The target is a YcgL domain-containing protein from Oxalobacteraceae, and the sequence used here may be just one domain of it. Its binding site combines loops with parts of strands and a helix, and is rich in charged side chains of both signs. The binder is an antibody Fv with a heavy chain (HC) and a light chain (LC).

Target: MKVDVYKRPDSDGLFSYLVVPHQKPMPQEVTNTDWQLHEQDVNFERDGRRHFTLQSEDAYRQIGEKGYAISHLSERAGDGAA

Starting binder: VH: QVQLQESGPGLVKPSETLSLTCTVSGGSSSISRYYWGWIRQPPGKGLEWIGSIIGSGYTNYNPSLKSRVTISVDTSKNQFSLKMNSMTAADTAVYYCARILFVDSLSTSEYNSLAFAYWGQGTLVTVSS VL: QSALTQPPSVSGAPGQRVAISCTGSSAGFADGIDVHWYQQLPRTAPKLLIYGNNKRPSGVPDRFSGSQSGTSASLVITGLQPEDEADYFCQSEDDSLNAEVFGTGTKVTVL

Predicted starting complex, target first:
């Protein structure tokens, strides 16, 4: 499917990725984060591989369930992590 | 510093189930914020990846072991575990738990790889009658 | 399955340069596949030495360097020191199996 991919710094130099179907709005539950557009209108295939740290099968499952996929429980990840 | 420590039986009888636990402590050690793997090493031999737990709890296993391996997480104890059924003498090895580092590819922004940045000390599991 | 192939051993005198190769079992590494390297000192756990083909974690000396050319990867140790005597493993992904794969391992001996 075509997606927009957002990236945010995480602890220890890792990054979190947020994948949203192309032209869909940012999920409201990520309002307290500093997500930066990383890629726009890219092909995200269900090929069994990892794309932007997300296993493609898991990403498709998340998108089907909640409308987006995320590589971490990352609404809290790079901010105030203890 | 984050610390990983394997625990479980050092001796398992043939055909029984191995159950190992990795306890994560120190530093930024919340198990739900990071991703984890199990690797083993038969004495005097090389490293073999057993499996990983990534994303929203998605498990991925070595195809040669997949039928008898389960990896799970217990967030209340800050632990993750390995179960391996039908143990044989060939499964005698040092078992390591590890924390995963995702590495962005410089040649493409689409794919990334897994490295194992932090390792436990390892625990020897011997399969013997 | 297809462990990555490494020489069983290499050796050098202190101060010398040694190189360790790592090759896949088919036509090399696929596009976008990185190689990582681990050092395992005697009776210890492996330690991440090089990630993303050529990047060093904090605390790894710059005498360790890595490269990847699509058909093979290489770890180079310059200024070889006695404490570098260890086993070295490469690791990458088998894209046909979606599995992590380690190399066969190389023992470095310091003469």
């Amino acid at each position: 499917m075509k997606v927009d991919v957002y990236k945010r710094p995480d602890s220890d130099g890792l990054f979190s990725y947020l994948v949203v179907p192309h032209q869909k709005p940012m999920p409201q539950e990520v309002t307290n984060t500093d997500w930066q557009l990383h890629e726009q209108d890219v092909n995200f295939e269900r090929d069994g591989r990892r794309h932007f740290t997300l296993q493609s099968e898991d990403a498709y499952r998340q998108i089907g369930e909640k409308g987006y996929a995320i590589s971490h429980l990352s609404e809290r990840a790079g901010d105030g992590a203890a | 510093q984050v610390q990983l420590q394997e625990s479980g039986p050092g001796l398992v009888k043939p055909s029984e189930t191995l159950s190992l636990t990795c306890t994560v402590s120190g530093g930024s050690s919340s198990i739900s914020r990071y991703y984890w793997g199990w690797i083993r090493q038969p004495p005097g031999k090389g490293l073999e990846w057993i499996g990983s737990i990534i994303g929203s709890g998605y498990t991925n296993y070595n195809p040669s072991l997949k039928s008898r391996v389960t990896i799970s997480v217990d967030t209340s104890k800050n632990q993750f575990s390995l179960k391996m059924n039908s143990m044989t003498a060939a499964d005698t090895a040092v078992y390591y738990c590890a924390r995963i580092l995702f590495v962005d590819s410089l040649s493409t922004s689409e794919y990334n790889s897994l490295a194992f940045a932090y390792w436990g000390q390892g625990t020897l599991v011997t399969v013997s009658s | 399955q297809s462990a990555l192939t490494q020489p069983p051993s290499v050796s050098g005198a202190p101060g010398q340069r040694v190189a360790i190769s790592c090759t896949g079992s088919s036509a090399g590494f696929a596009d976008g596949i990185d190689v990582h390297w681990y050092q395992q000192l005697p009776r210890t756990a492996p330690k991440l030495l090089i990630y993303g083909n050529n990047k060093r974690p904090s605390g790894v000396p710059d005498r360790f360097s890595g490269s990847q050319s699509g058909t093979s990867a290489s770890l180079v140790i310059t200024g070889l020191q006695p404490e570098d005597e260890a086993d070295y493993f490469c690791q990458s992904e088998d894209d046909s199996l979606n599995a992590e794969v380690f190399g066969t391992g190389t023992k470095v001996t310091v003469l």

Numbering is sequential along each chain, and residues without an HC or LC label belong to the target. All structures and outcomes here come from computation, and none from an assay. Each mutant is compared with the template, meaning the best design so far.

At the start, CDR-H1 meets Asp10, Ser11, Leu14 and His72, while CDR-H2 reaches the helix at Asp58 and Arg61. The long CDR-H3 runs along the loop from Arg49 to Thr53, and LC Glu93 and LC Glu100 form salt bridges with Arg50.

The combination of HC Y34F, I54F, E110F and N112Y weakens predicted binding, and the template stays. The mutant cannot be placed reliably, so only the old contacts offer clues. Phenylalanine cannot make the side-chain hydrogen bonds from HC Tyr34 to Ser11 or from HC Glu110 to His51, and the added rings may crowd Phe52 and Thr53.

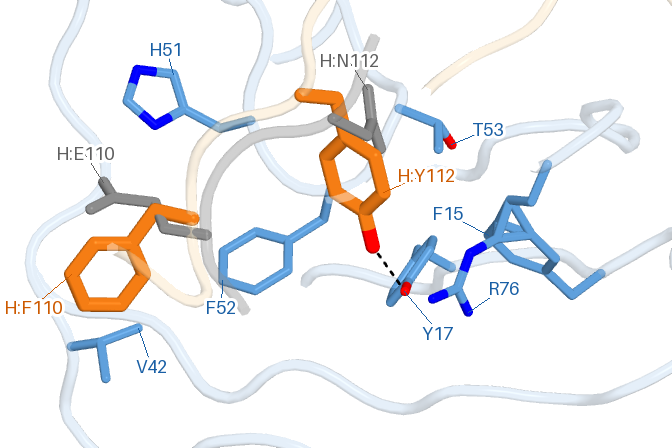
HC N112Y and E110F near His51, Phe52 and Thr53, with old side chains gray, new ones orange and target residues blue. Each close-up shows one of several predicted models, with close polar atoms joined by dashes; only those that persist from model to model count as bonds in the text.

Carrying HC Y35N, E110G and N112T, the binder is predicted to bind better and becomes the template. HC Gly110 gives up the bond to His51 but keeps its backbone pairing with Phe52. HC Thr112 hydrogen-bonds to the backbones of Arg50 and Thr53, and HC Tyr111 gains a bond to Asp47. Small residues may let CDR-H3 lie closer to this loop, offsetting bonds lost to His72, Arg61 and Gly48.

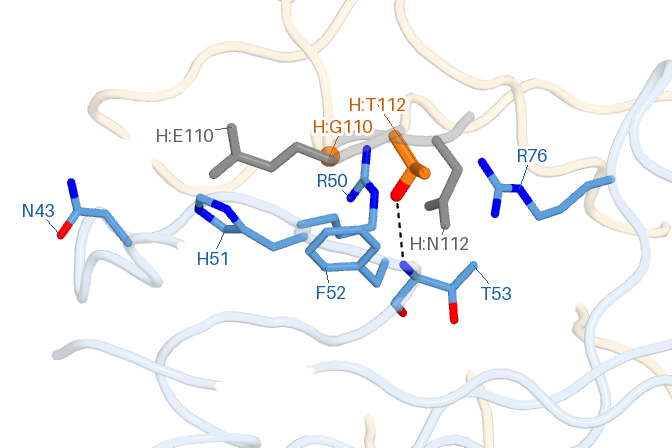
HC N112T and E110G beside Arg50, His51, Phe52 and Thr53.

HC D104F with L114K is expected to weaken the complex greatly, and is dropped. In the template, HC Asp104 now forms a salt bridge with Arg76, and HC Leu114 rests against Arg50. No dependable arrangement emerges for the mutant, but removing an ion pair and setting lysine beside arginine are both plausible costs.

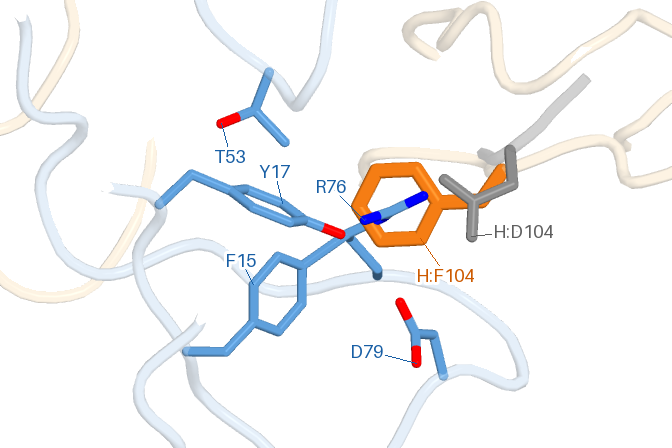
HC D104F, overlaid on the template's pose, near Tyr17 and Arg76.

For HC R99I with LC Y51W, the computed verdict is an impaired binder, so neither is kept. HC Arg99 in CDR-H3 pairs with Glu75, which isoleucine cannot do, and the framework residue LC Tyr51 lies against Ala77, where tryptophan may be too large. Both explanations are tentative because the mutant's placement is uncertain.

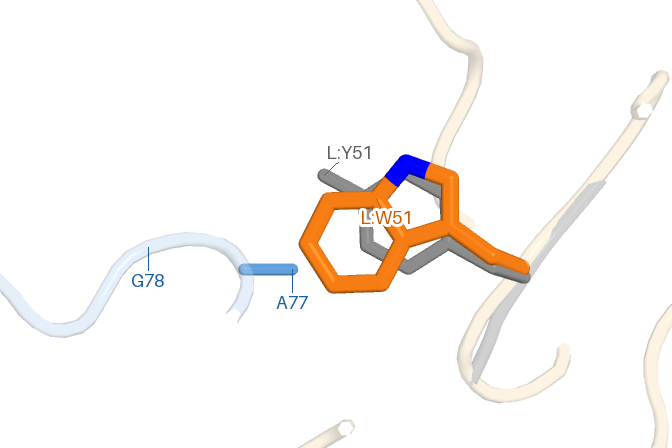
LC Y51W, overlaid on the template's pose, beside Ala77 and Gly78.

Introduce HC S56Y and R99K, and the result is essentially no shift in predicted binding, leaving the template unchanged. Lysine preserves the salt bridge to Glu75, suggesting that positive charge matters more here than the shape of arginine. HC Tyr56 only grazes His72, as serine does.

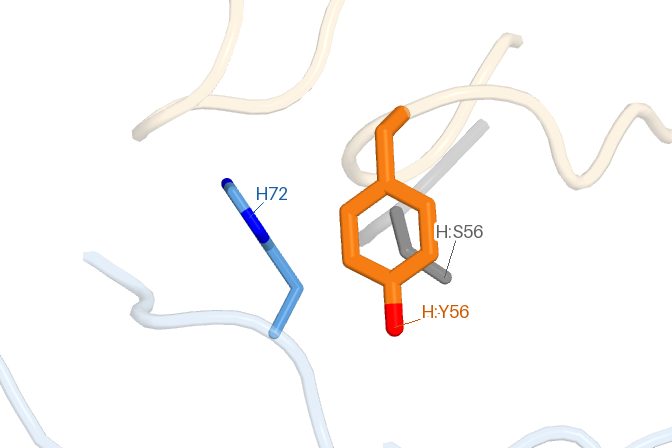
HC S56Y beside His72.

Together, HC S56T, G110M and Y111Q weaken modelled binding and are set aside. HC Met110 adds packing against Val42 and Phe52, and HC Thr56 stays at the fringe of His72. HC Gln111 bonds to Arg49 but loses the tyrosine's bond to Asp47 and its packing against Arg49 and His51. A ring with a polar tip may be worth more than the methionine adds.

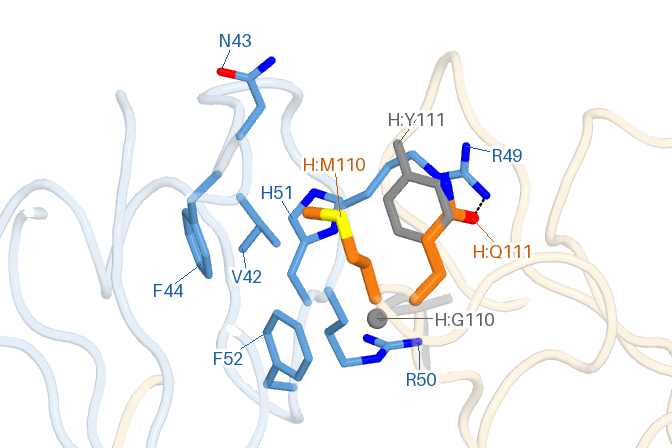
HC G110M and Y111Q among Val42, Arg49, His51 and Phe52.

With HC Y34R and D104E, the binder is predicted to bind far better, and both enter the template. In CDR-H1, HC Tyr34 simply lies against Leu14 and Glu75. Arginine, with its long aliphatic stem and charged tip, keeps the leucine contact and forms a salt bridge with the glutamate. HC Glu104 exchanges the Arg76 pairing for a hydrogen bond to Tyr17, while HC Ser28 bonds to Asp12 and HC Asn35 to the Leu73 backbone. Either mutation, or both, could drive the gain.

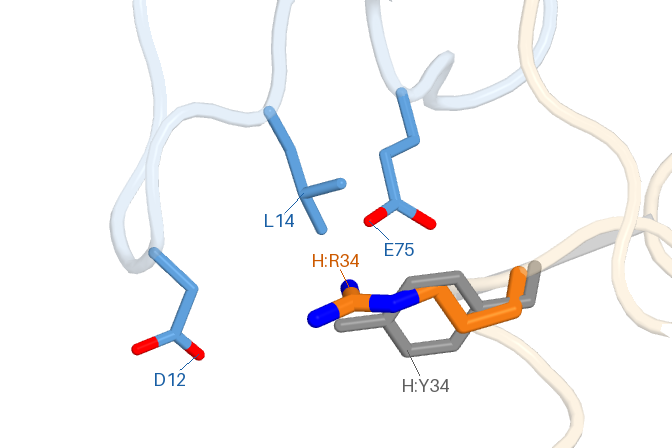
HC Y34R near Asp12, Leu14 and Glu75.

HC N35D and Y58D with LC S58G and E100D are expected to leave the complex about as stable as before, and are not adopted. The bond from HC Asn35 to Leu73 disappears, as do the packing of HC Tyr58 against Gln55 and Asp58 and the bridge from LC Glu100 to Arg50. The contacts do not explain why these losses are tolerated.

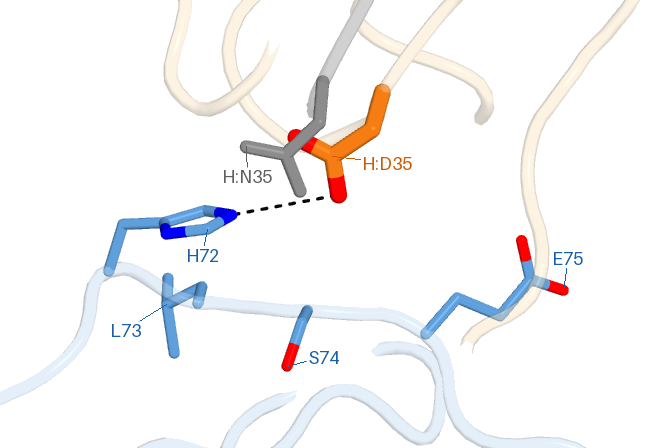
HC N35D beside Leu73, Ser74 and Glu75.

The verdict on HC I54E with LC D34L is a predicted improvement, giving a new template. HC Glu54 lies against His72 as isoleucine does, and LC residue 34 has no lasting contact in either form. The backbones of HC Ser32, HC Arg34 and HC Gly55 gain hydrogen bonds to His72, while both LC salt bridges to Arg50 are lost. The benefit may be indirect, arising as the loops settle around His72.

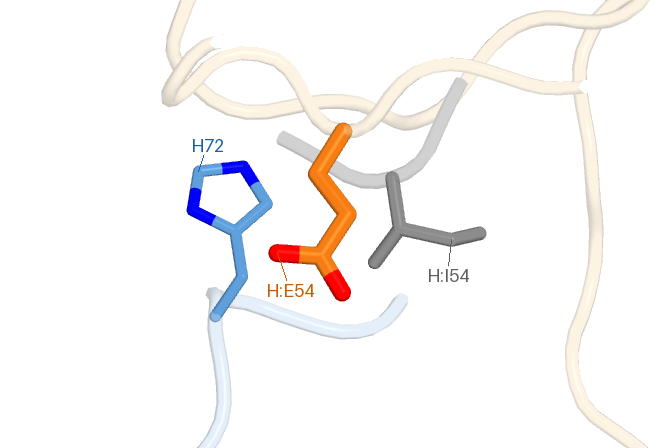
HC I54E beside His72.

Introducing HC S32T, S56N and N60D with LC G32S brings an improvement in computed binding, and all are carried forward. HC Asp60 turns a glancing contact with Gln55 into a hydrogen bond, and the LC Ser32 backbone does likewise with Arg49. HC Thr32 and HC Asn56 preserve their His72 contacts, although HC Arg34 loses its own. HC Glu54 gains a salt bridge to Arg50, so acidic groups seem to suit this side of CDR-H2.

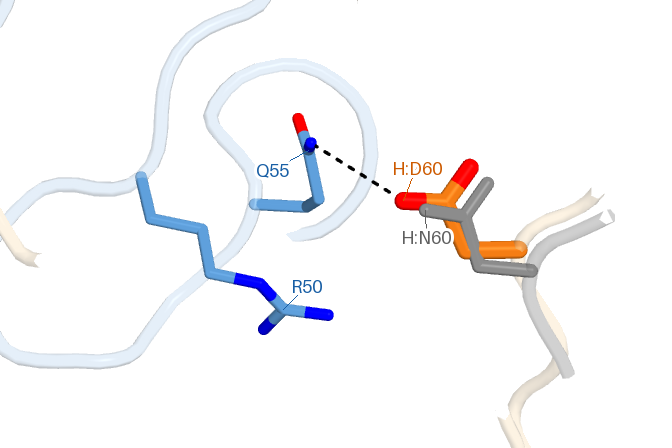
HC N60D near Arg50 and Gln55.

The pair HC R33F and R99E sharply weakens predicted binding and is discarded. HC Arg33 forms a salt bridge with Asp10 and a hydrogen bond with Ser11, whereas phenylalanine only leans on His72. HC Glu99 loses the bridge to Glu75 and would tend to repel it. The binder shifts, and HC Arg34 also parts from Glu75, consistent with these charges holding it in register.

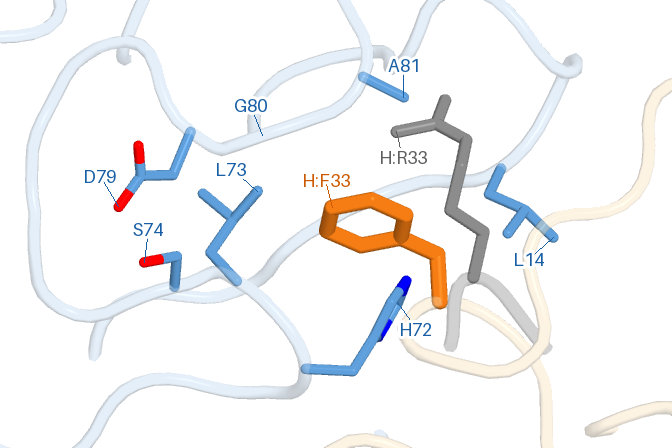
HC R33F near Leu14, His72 and Leu73.

Carrying HC T32S and G55A with LC Y51A, the binder is modelled to bind far worse than the template, which stands. HC residues 32 and 55 both lose their backbone bonds to His72, perhaps because the loop shapes depend on threonine's branching or glycine's conformational freedom. LC Ala51 scarcely reaches Ala77, whereas tyrosine covers both Ala77 and Gly78.

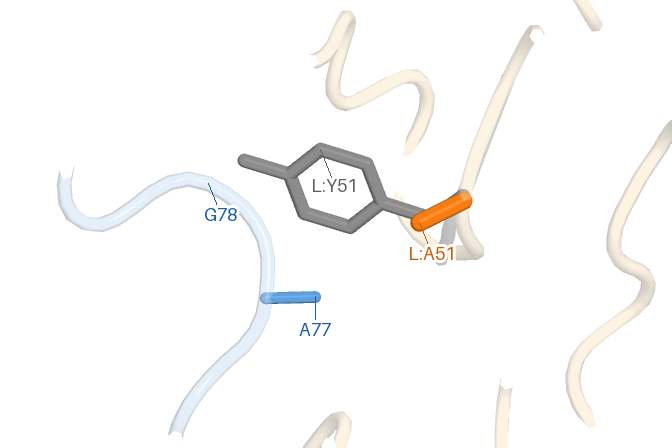
LC Y51A beside Ala77 and Gly78.

HC G55V with L101F is expected to weaken the complex and is not retained. HC Phe101 still lies against Glu75 and Ala77, trading Ala81 for Arg76 and Gly80. HC Val55 touches His72 and Leu73, but the glycine's backbone bond to His72 goes, along with the His72 contacts of HC Thr32, HC Glu54 and HC Asn56. Added packing apparently does not repay this disturbance.

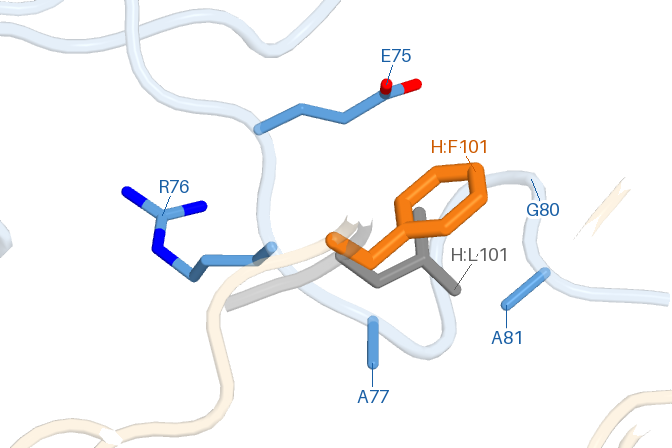
HC L101F among Glu75, Arg76, Ala77, Gly80 and Ala81.

For HC L101W and E104K with LC S32P and Y51G, the prediction is a severely impaired binder, and the template holds. HC Lys104 loses Tyr17, and HC Trp101 only brushes Glu75. LC Pro32 lacks the backbone bond to Arg49, and LC Gly51 has no side chain to cover Ala77. The binder shifts and HC Arg33 leaves Asp10 and Ser11, so the damage is too widespread to assign to one mutation.

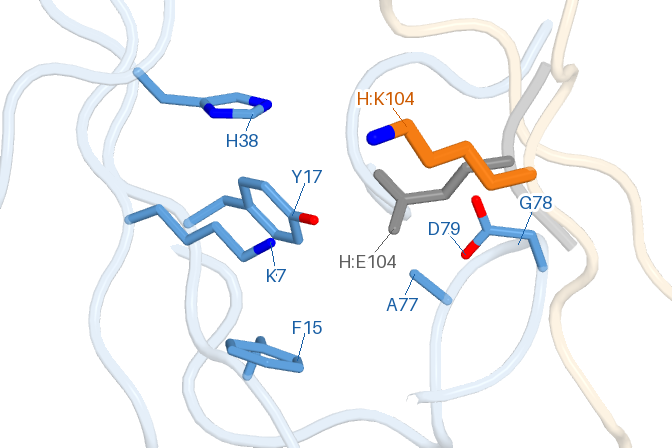
HC E104K near Tyr17, His38, Ala77 and Gly78.

Introduce HC T32I and E104F with LC S32R, and predicted binding declines steeply, so the mutant is dropped. HC Phe104 packs against Tyr17, Phe52 and Thr53 but cannot accept the tyrosine's hydrogen bond as glutamate does. HC Ile32 and LC Arg32 lose their backbone bonds to His72 and Arg49, respectively. Larger side chains may displace the main chain that makes those bonds.

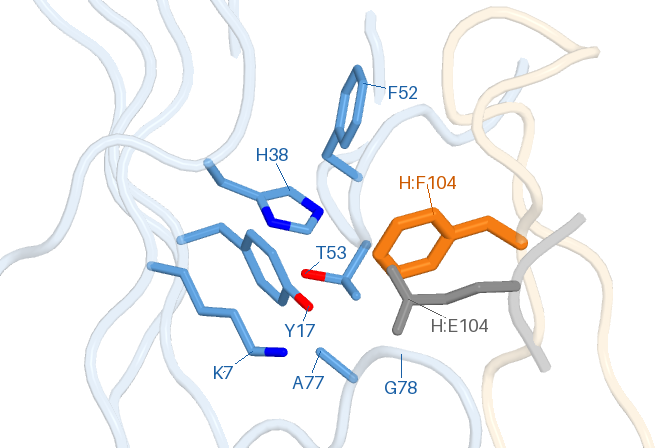
HC E104F near Tyr17, Phe52 and Thr53.

HC R33Y combined with L114Y greatly weakens computed binding, and neither is kept. HC Tyr114 retains the packing against Arg50 and adds a hydrogen bond. HC Tyr33, however, keeps only Leu73, giving up Asp10, Ser11 and Leu14, and neighboring bonds to His72 and Leu73 break. As with phenylalanine, a ring seems a poor substitute for this arginine.

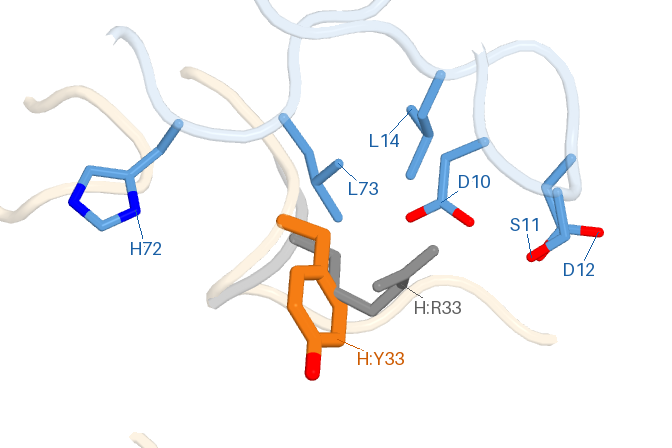
HC R33Y near Asp10, Ser11, Leu14 and Leu73.

With HC Y58M and LC Y51E, the binder is predicted to bind worse, and the template remains. HC Met58 keeps Asp58 but loses Gln55, while LC Glu51 keeps Ala77 but loses Gly78. Because an earlier mutant tolerates the loss of HC Tyr58, the LC mutation is the likelier cause, though neither is tested alone.

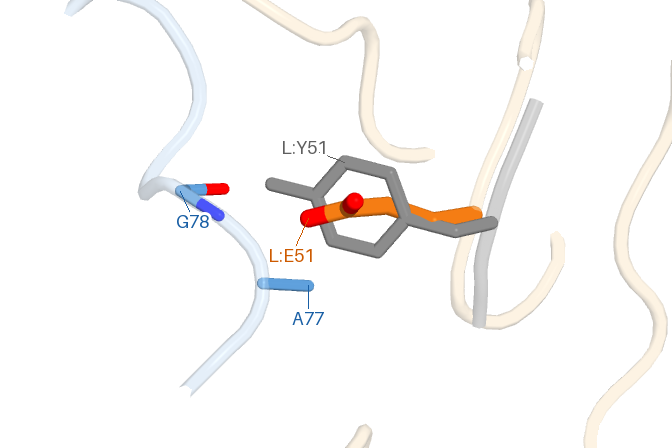
LC Y51E beside Ala77 and Gly78.

The best design carries HC S32T, Y34R, Y35N, I54E, S56N, N60D, D104E, E110G and N112T, with LC G32S and D34L. Its interface is confidently modelled, and it is predicted to bind far better than the starting binder.

Final binder: VH: QVQLQESGPGLVKPSETLSLTCTVSGGSSSITRRNWGWIRQPPGKGLEWIGSIEGNGYTDYNPSLKSRVTISVDTSKNQFSLKMNSMTAADTAVYYCARILFVESLSTSGYTSLAFAYWGQGTLVTVSS VL: QSALTQPPSVSGAPGQRVAISCTGSSAGFADSILVHWYQQLPRTAPKLLIYGNNKRPSGVPDRFSGSQSGTSASLVITGLQPEDEADYFCQSEDDSLNAEVFGTGTKVTVL

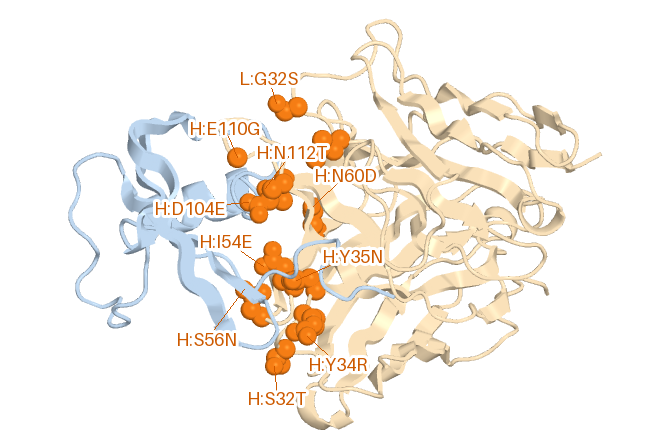
The final complex, with the target pale blue, the binder pale orange and side chains that differ from the start as orange spheres.

Against this target, the predictions favor positive charges opposite Asp10 and Glu75: arginine at HC 33 and HC 34, and arginine or lysine at HC 99. They favor acidic groups elsewhere, with HC Glu54 facing Arg50, HC Asp60 facing Gln55, HC Glu104 facing Tyr17 and LC Glu93 facing Arg49.

They also favor compact residues where the binder's backbone makes the bond. These are HC Thr32 and HC Gly55 around His72, HC Gly110 and HC Thr112 along Arg50 to Thr53, and LC Ser32 beside Arg49. Tyrosine suits HC 111, where it both packs and hydrogen-bonds, and LC 51, where it covers Ala77 and Gly78.

The changes to avoid are removing or reversing the positive charges, replacing those tyrosines, and adding bulk at the backbone-bonding positions. Since the mutations come in groups, each preference is an inference, but no mutant with a newly introduced aromatic residue improves predicted binding. This surface appears to reward matched charges and close backbone hydrogen bonding more than added hydrophobic area.